# Swaps in a minibinder against a tetratricopeptide repeat protein

The target is a tetratricopeptide repeat protein from Gammaproteobacteria.

Target sequence: LALSEALGRKEGMANQYGNMGNVYRVRGELDAALKMHQHSLSLNEALGRKEGMANQYGNMGLIYQTRGELDTALDMYQQSLALSEALGRKEGMANQYGNIGNVYRVRGELDTALEMFQKSLALSEALGRKEGMANQYGNIGHIYRERGELDRAKTMWLRSLALFEEVGSAPQIKQTKALLNSLAEPIPEDD

Starting design, a minibinder: SSRRRRGLQNPNGDFLVDPYGDFDEDEAFESQVGFLAEVAEDPELDEDFRAQIEEGLARAEEDPDSDDVYDEILDLAERALDFLPEQLANQ

All structures here are modelled, and whether a swap strengthens, weakens or preserves binding is likewise computed, not measured.

## Asp18→Asn + Leu81→Ile

Q: The starting design is the first incumbent. Its loop residue Asp18 forms a salt bridge with target Arg25, while Leu81, on the third helix, lies against target Met13, Gln16, Tyr17 and Met20. Is predicted binding to the target diminished in the Asp18→Asn + Leu81→Ile mutant?

A: No; it is predicted to be enhanced, and the mutant becomes the incumbent with both swaps. Asn18 gives up the salt bridge and rests against target Leu62. Ile81 keeps Met13, Gln16 and Tyr17 but loses Met20. These contacts don't explain the gain.

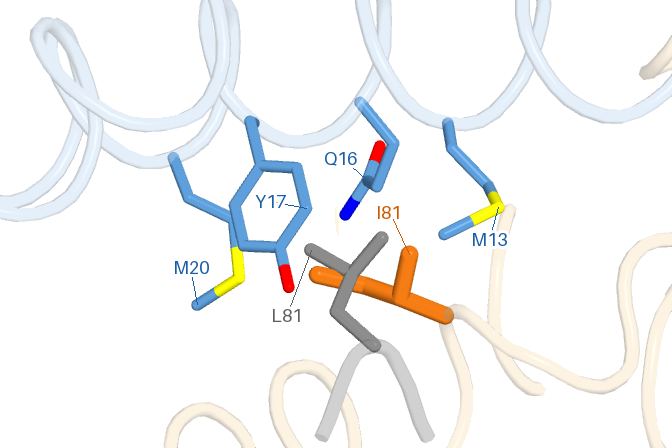
Leu81→Ile beside target Met13, Gln16, Tyr17 and Met20, with the old side chain in gray, the new one in orange and the target's residues in blue. Each close-up shows one of several predicted models, with close polar atoms joined by dashes; the text follows the consensus of the predictions, so the two can differ.

## Asp14→Leu + Asn18→Gly

Q: Both residues sit in the binder's long first loop. Asp14 touches target Asn102 and pairs its charge with target Arg105; Asn18 rests against target Leu62. Pick the right word for this mutant's predicted binding: stronger or weaker?

A: Weaker, by prediction, so the incumbent stays. Leu14 still lies against Asn102 and Arg105 but carries no charge, and Gly18 hardly reaches Leu62. Losing the charge pair with Arg105 is a likely cause, though the glycine may contribute.

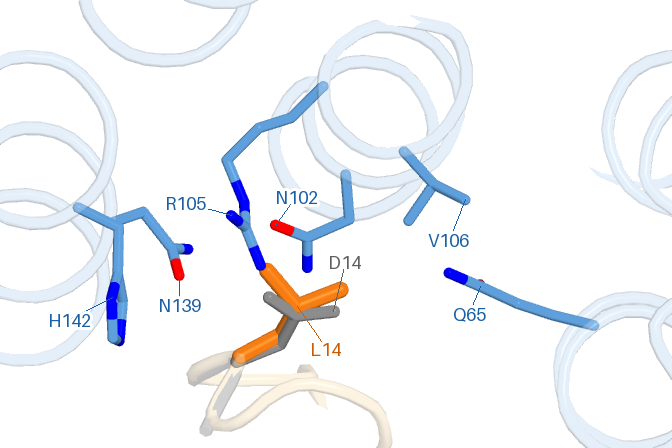
Asp14→Leu, with target Asn102, Arg105 and Asn139 among the residues drawn.

## Arg6→Val + Phe15→Asp

Q: Arg6, in the loop, only grazes target Val26 and Arg27. Phe15, also in the loop, is buried among target Asn135, Gly138, Asn139, His142, Phe164, Gln175 and Leu179, and its backbone hydrogen-bonds to Asn139. True or false: compared with the incumbent, this mutant changes predicted binding very little?

A: False; binding is predicted to deteriorate, and the incumbent stays. The pose shifts, and Asp15 is left with a glancing touch on Gln175. Val6 still only grazes the target. Probably a small, charged side chain cannot replace the broad contact of the phenylalanine ring.

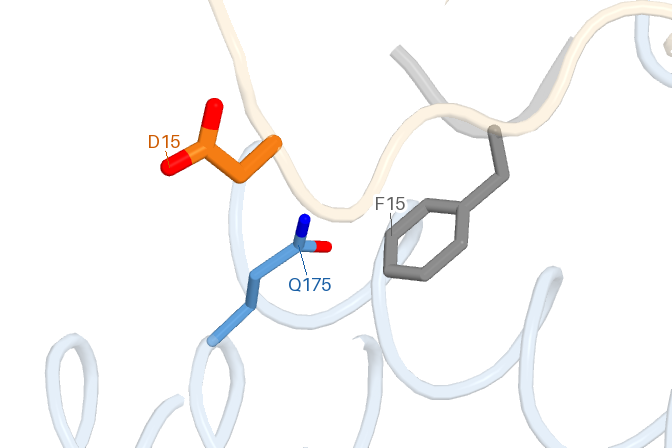
Phe15→Asp near target Gln175, with the old binder laid onto the new pose.

## Arg6→Asp + Leu74→Phe + Gln91→Ser

Q: Arg6 again grazes Val26 and Arg27. Leu74, on the third helix, covers target Met20, Val23, Tyr24 and Arg27. Gln91, at the chain's end, has no lasting contact. Is predicted binding diminished in this mutant?

A: Yes, it is predicted to be diminished, and the incumbent stays. Phe74 keeps all four of leucine's neighbours, Asp6 grazes target Pro171, and Ser91 touches nothing steadily. Elsewhere, Asn18 loses Leu62, Ala28 loses Val23 and Gln32 loses its hydrogen bond to target Gln16. Those losses may explain the drop, but no single swap can be blamed.

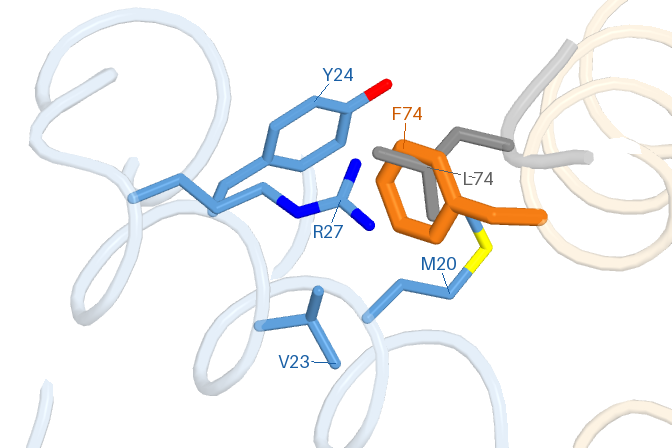
Leu74→Phe beside target Met20, Val23, Tyr24 and Arg27.

## Asp22→Ser + Asp82→Met

Q: Loop residue Asp22 and helix 3 residue Asp82 both lack a steady contact with the target. Which word fits this mutant's predicted binding: stronger or weaker?

A: Weaker, according to the prediction; the incumbent stays. Ser22 brushes target Glu131 and Met82 brushes target Tyr17. Pro19 gains target Asn59, but Asn18 loses Leu62 and Ala28 loses Val23. The contacts give no clear reason why these two swaps should cost binding.

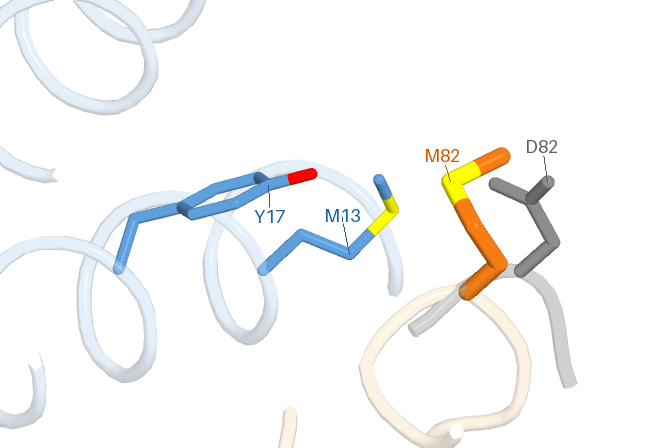
Asp82→Met beside target Met13 and Tyr17.

## Tyr20→Asp + Gln32→Phe

Q: Tyr20, in the loop, lies against target Asn55. Gln32, on the first helix, hydrogen-bonds to target Gln16 and touches target Val23. True or false: this mutant's predicted binding is much the same as the incumbent's?

A: False; binding is predicted to improve, and the mutant becomes the incumbent with both swaps. Asp20 hydrogen-bonds to target Asn55 and Asn59, while Phe32 covers target Asn19, Met20 and Val23. A polar group among asparagines and an aromatic ring beside methionine and valine both look well matched, but the trial doesn't separate them.

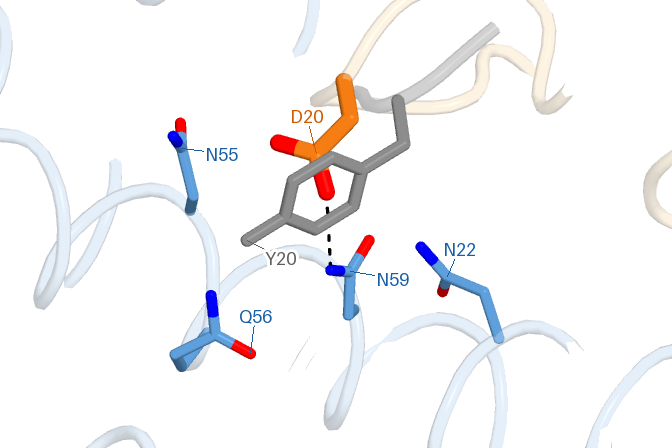
Tyr20→Asp, with target Asn22, Asn55 and Asn59 among the residues drawn.

## Gly13→Ser + Pro19→Gln + Leu74→Glu

Q: In the loop, the backbone of Gly13 hydrogen-bonds to target His142 and Gln175, and Pro19 lies against target Gly58 and Asn59, with a backbone hydrogen bond to Asn95. On helix 3, Leu74 now covers target Met20 and Tyr24. Is predicted binding diminished in this mutant?

A: Yes, and by a large margin in the prediction; the incumbent stays. Ser13 keeps both backbone bonds, and Gln19 even adds a hydrogen bond to target Gln96. Glu74, however, leaves Met20 and Tyr24; it pairs with target Arg27 but sits near the like charge of Glu29. The pose shifts too. Putting a charge where a greasy side chain sat is the likeliest fault, though the swaps are not isolated.

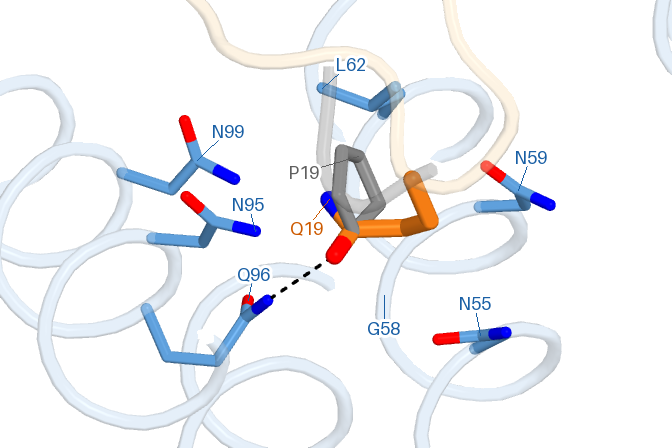
Pro19→Gln, with target Asn55, Gly58, Asn59 and Gln96 among the residues drawn.

## Arg5→Gln + Asp42→Glu

Q: Arg5, near the start of the chain, lies along target Arg27 despite their like charges. Asp42, in a loop, forms a salt bridge with target Arg9. Would you expect this mutant's predicted binding to be stronger or weaker?

A: Weaker, and the predicted drop is large; the incumbent stays. Gln5 has no steady contact, and Glu42 merely skims Arg9. Glutamate keeps the negative charge, so its greater length may be what costs the salt bridge, but the loss at position 5 cannot be excluded.

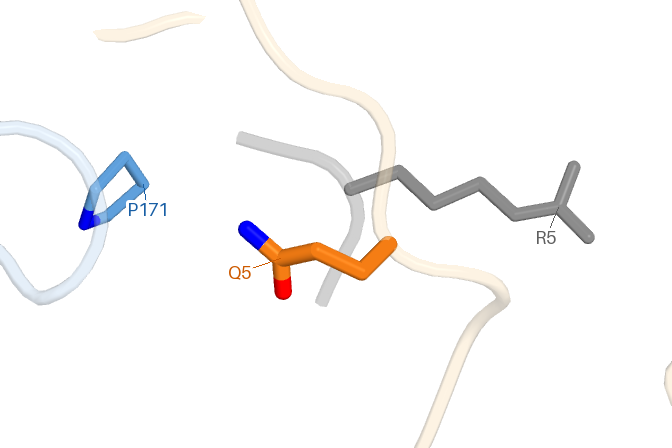
Arg5→Gln near target Pro171, with the old binder laid onto the new pose.

## Phe15→Tyr + Ser31→Gln

Q: Phe15 remains buried against Asn135, Gly138, His142, Phe164, Gln175 and Leu179, with backbone hydrogen bonds to Asn102 and Asn139. Ser31, on the first helix, hydrogen-bonds to target Gln16 and Asn19. True or false: this mutant leaves predicted binding almost unchanged?

A: False; binding is predicted to deteriorate, and the incumbent stays. Tyr15 holds only Asn135 and Gln175, and Gln31 keeps only the bond to Asn19. Tyrosine's added hydroxyl may suit this pocket poorly, although the change at 31 could also matter.

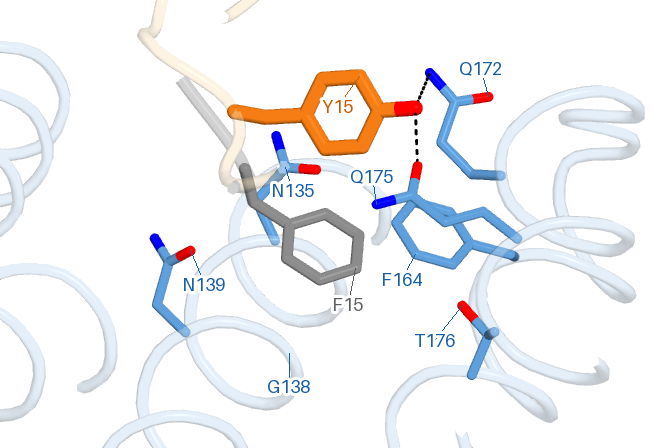
Phe15→Tyr, with target Asn135, Gly138, Phe164 and Gln175 among the residues drawn.

## Arg5→Asp + Ala28→Thr + Glu78→Met

Q: Arg5 lies along Arg27. Ala28, on helix 1, touches target Asn19. Glu78, on helix 3, rests on target Met20 and hydrogen-bonds to target Tyr24. Is predicted binding diminished in this mutant?

A: Yes, diminished by prediction; the incumbent stays. Asp5 has no steady contact and Thr28 keeps Asn19. Met78 reaches Met20, Tyr24 and target Met36, yet cannot replace the hydrogen bond, which may be part of the cost. Three swaps together leave the cause open.

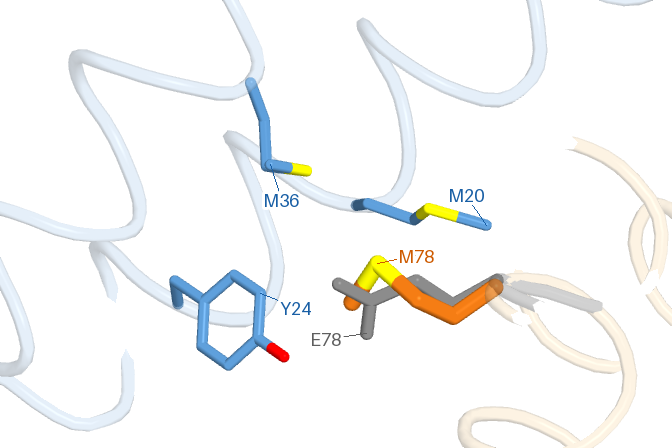
Glu78→Met beside target Met20, Tyr24 and Met36.

## Gln9→Met + Gly21→Asp + Ile81→Leu

Q: Gln9, in the loop, has no steady contact, and Gly21, further along it, just brushes target Asn95. Ile81 lies against target Tyr17 and Met20. Stronger or weaker: which describes this mutant's predicted binding?

A: Stronger, by prediction, and the mutant becomes the incumbent with all three swaps. Asp21 forms a salt bridge with target Arg129, despite the like charge of nearby Glu91. Leu81, the starting residue restored, touches Met13, Tyr17 and Met20. Met9 still finds no partner. The new charge pair is a plausible source of the gain, but not an isolated one.

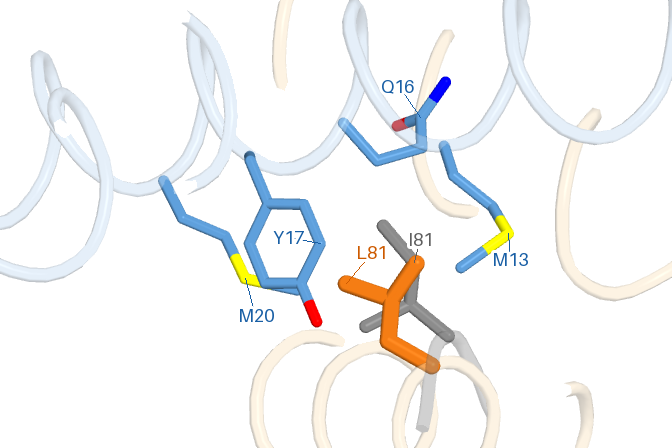
Ile81→Leu beside target Met13, Gln16, Tyr17 and Met20.

## Phe15→Asp + Leu16→Phe + Phe49→Leu

Q: Phe15 fills its usual pocket. Its neighbour Leu16 touches target Leu62, Gln65 and Asn102. Phe49, on helix 2, has no steady contact with the target. True or false: this mutant changes predicted binding very little?

A: True; predicted binding is about the same, and the incumbent stays. The pose shifts so that Phe16 takes over the pocket around Asn139 and Phe164, while Asp15 takes over the salt bridge to Arg105 from Asp14. The same two kinds of chemistry are supplied one residue along, which probably explains the balance.

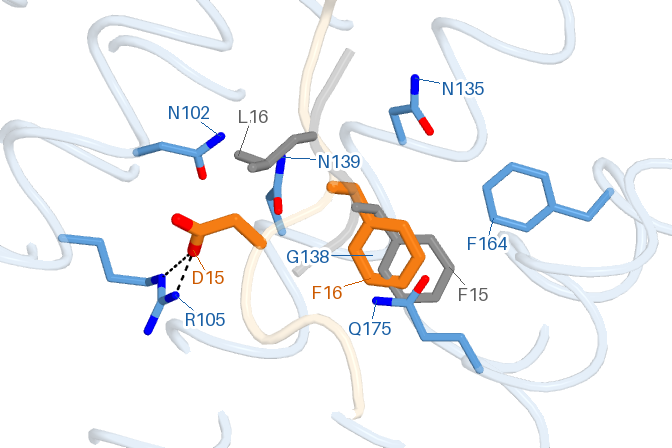
Leu16→Phe and Phe15→Asp, with the old binder laid onto the new pose and target Arg105, Asn139 and Phe164 among the residues drawn.

## Met9→Ile + Gln87→Glu

Q: Neither loop residue Met9 nor helix 3 residue Gln87 has a steady contact with the target. Is predicted binding diminished in this mutant?

A: No, it is predicted to be undiminished, at about the same level; the incumbent stays. Ile9 now touches target Gln175, and Glu87 still meets nothing. Swaps at positions with so little contact can plausibly pass without much effect.

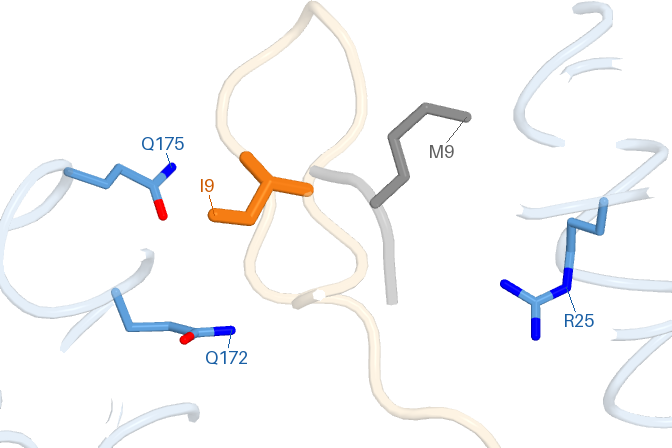
Met9→Ile beside target Arg25, Gln172 and Gln175.

## Phe15→Asp + Leu16→Phe

Q: Phe15 and Leu16 have the contacts described before, and Phe49 now stays as it is. Is this mutant's predicted binding stronger or weaker?

A: Neither; it is predicted to be about equal, and the incumbent stays. Phe16 again occupies the pocket and Asp15 again pairs with Arg105, in a shifted pose. With or without Phe49→Leu the result is about the same, so that swap seems to matter little here.

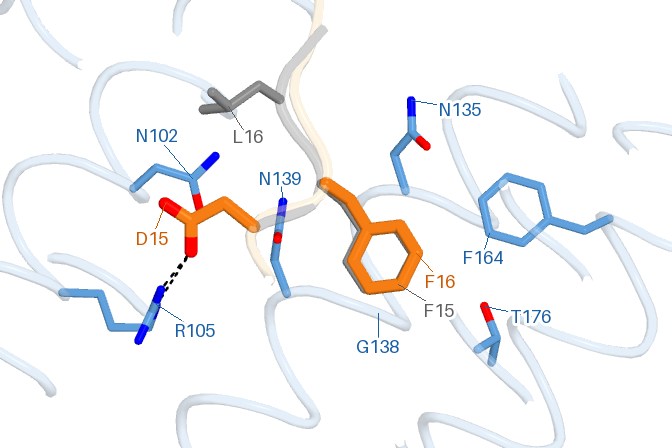
Leu16→Phe and Phe15→Asp, with target Arg105, Asn139 and Phe164 among the residues drawn.

## Glu25→Gln + Ser31→Tyr

Q: On helix 1, Glu25 forms a salt bridge with target Arg27, and Ser31 hydrogen-bonds to target Gln16 and Asn19. True or false: predicted binding hardly changes in this mutant?

A: False; binding is predicted to deteriorate, and the incumbent stays. Gln25 touches target Val26 but has no charge to offer Arg27, and Tyr31 only skims Gln16 and Asn19. Losing these polar contacts probably accounts for the drop, in shares that can't be told apart.

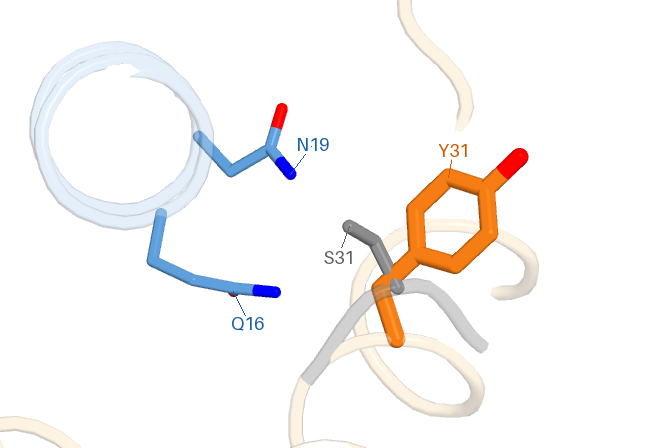
Ser31→Tyr beside target Gln16 and Asn19.

## Pro19→Lys + Leu81→Tyr

Q: Pro19 lies against target Gly58, Asn59 and Leu62, and Leu81 against Met13, Tyr17 and Met20. Is predicted binding diminished in this mutant?

A: Yes, greatly diminished by prediction; the incumbent stays. Lys19 loses all steady contact. Tyr81 moves to Tyr17, His39 and Leu43, the pose shifts, and Asp21 loses its salt bridge to Arg129. The bulkier, more polar tyrosine may displace the helix, but the lysine may share the blame.

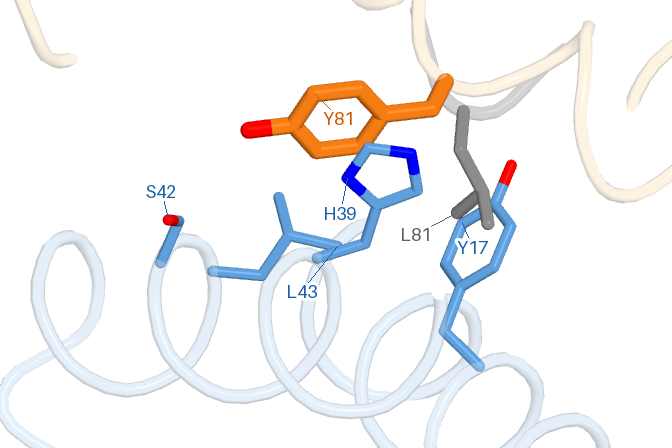
Leu81→Tyr, with the old binder laid onto the new pose and target Tyr17, His39 and Leu43 among the residues drawn.

## Phe32→Asp + Asp71→Lys

Q: Phe32 covers target Gln16, Asn19, Met20 and Val23. Asp71, on helix 3, forms a salt bridge with target Arg27. Which is this mutant's predicted binding: stronger or weaker?

A: Weaker, with a large predicted loss; the incumbent stays. Asp32 only grazes Gln16 and Met20, and Lys71 has no steady contact. A charge replaces an aromatic ring beside greasy residues, and a positive group now faces Arg27; either could do harm.

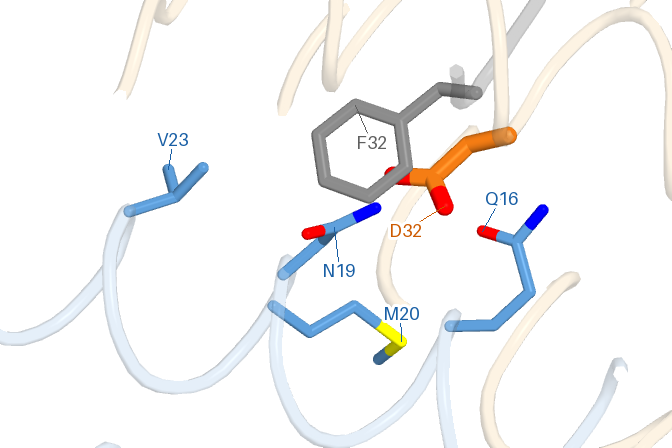
Phe32→Asp beside target Gln16, Asn19, Met20 and Val23.

## The overall best

The best design is the Gln9→Met + Gly21→Asp + Ile81→Leu mutant. Against the start it carries Gln9→Met, Asp18→Asn, Tyr20→Asp, Gly21→Asp and Gln32→Phe, with Leu81 back in place. Its predicted binding is far better than the starting design's.

Final design: SSRRRRGLMNPNGDFLVNPDDDFDEDEAFESFVGFLAEVAEDPELDEDFRAQIEEGLARAEEDPDSDDVYDEILDLAERALDFLPEQLANQ

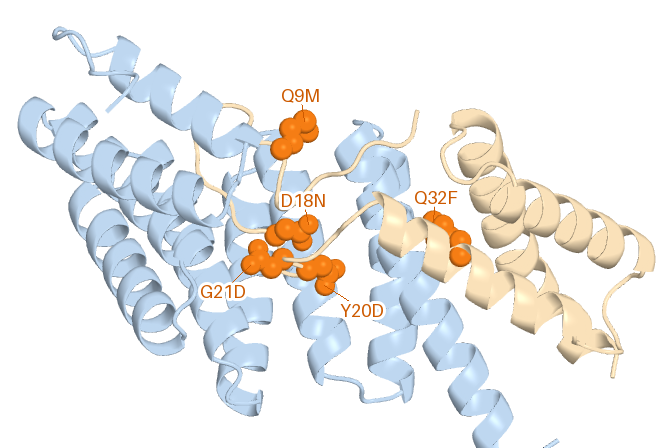
The whole final complex, with the target in pale blue, the binder in pale orange and the side chains that differ from the start as orange spheres.

## What this target wants from a binder

The predictions favor a phenylalanine in the pocket around target Asn139 and Phe164. It can come from position 15, or from 16 if an aspartate at 15 takes over the pairing with Arg105. Aspartate at 15 without that partner swap, or tyrosine there, appears in weaker mutants.

Along the helices, they favor greasy side chains facing target Met13, Met20 and Val23: phenylalanine at 32, and leucine at 74 and 81. Isoleucine at 81 also appears in an improved mutant, whereas tyrosine there, and charge at 32 or 74, accompany large predicted losses.

Acids suit the target's arginines: Asp14 for Arg105, Asp21 for Arg129, Glu25 and Asp71 for Arg27, and Asp42 for Arg9, where the longer glutamate seems a poor substitute. Small or polar groups suit the asparagine and glutamine patches, as with Asp20 and Ser31. Proline at 19 looks worth keeping, though its replacements were never tested alone.

What to avoid, then, is charge against the greasy patch, lost partners for the arginines, and bulk at 31. Most of these lessons come from swaps made together, so they remain expectations. Position 9 appears tolerant.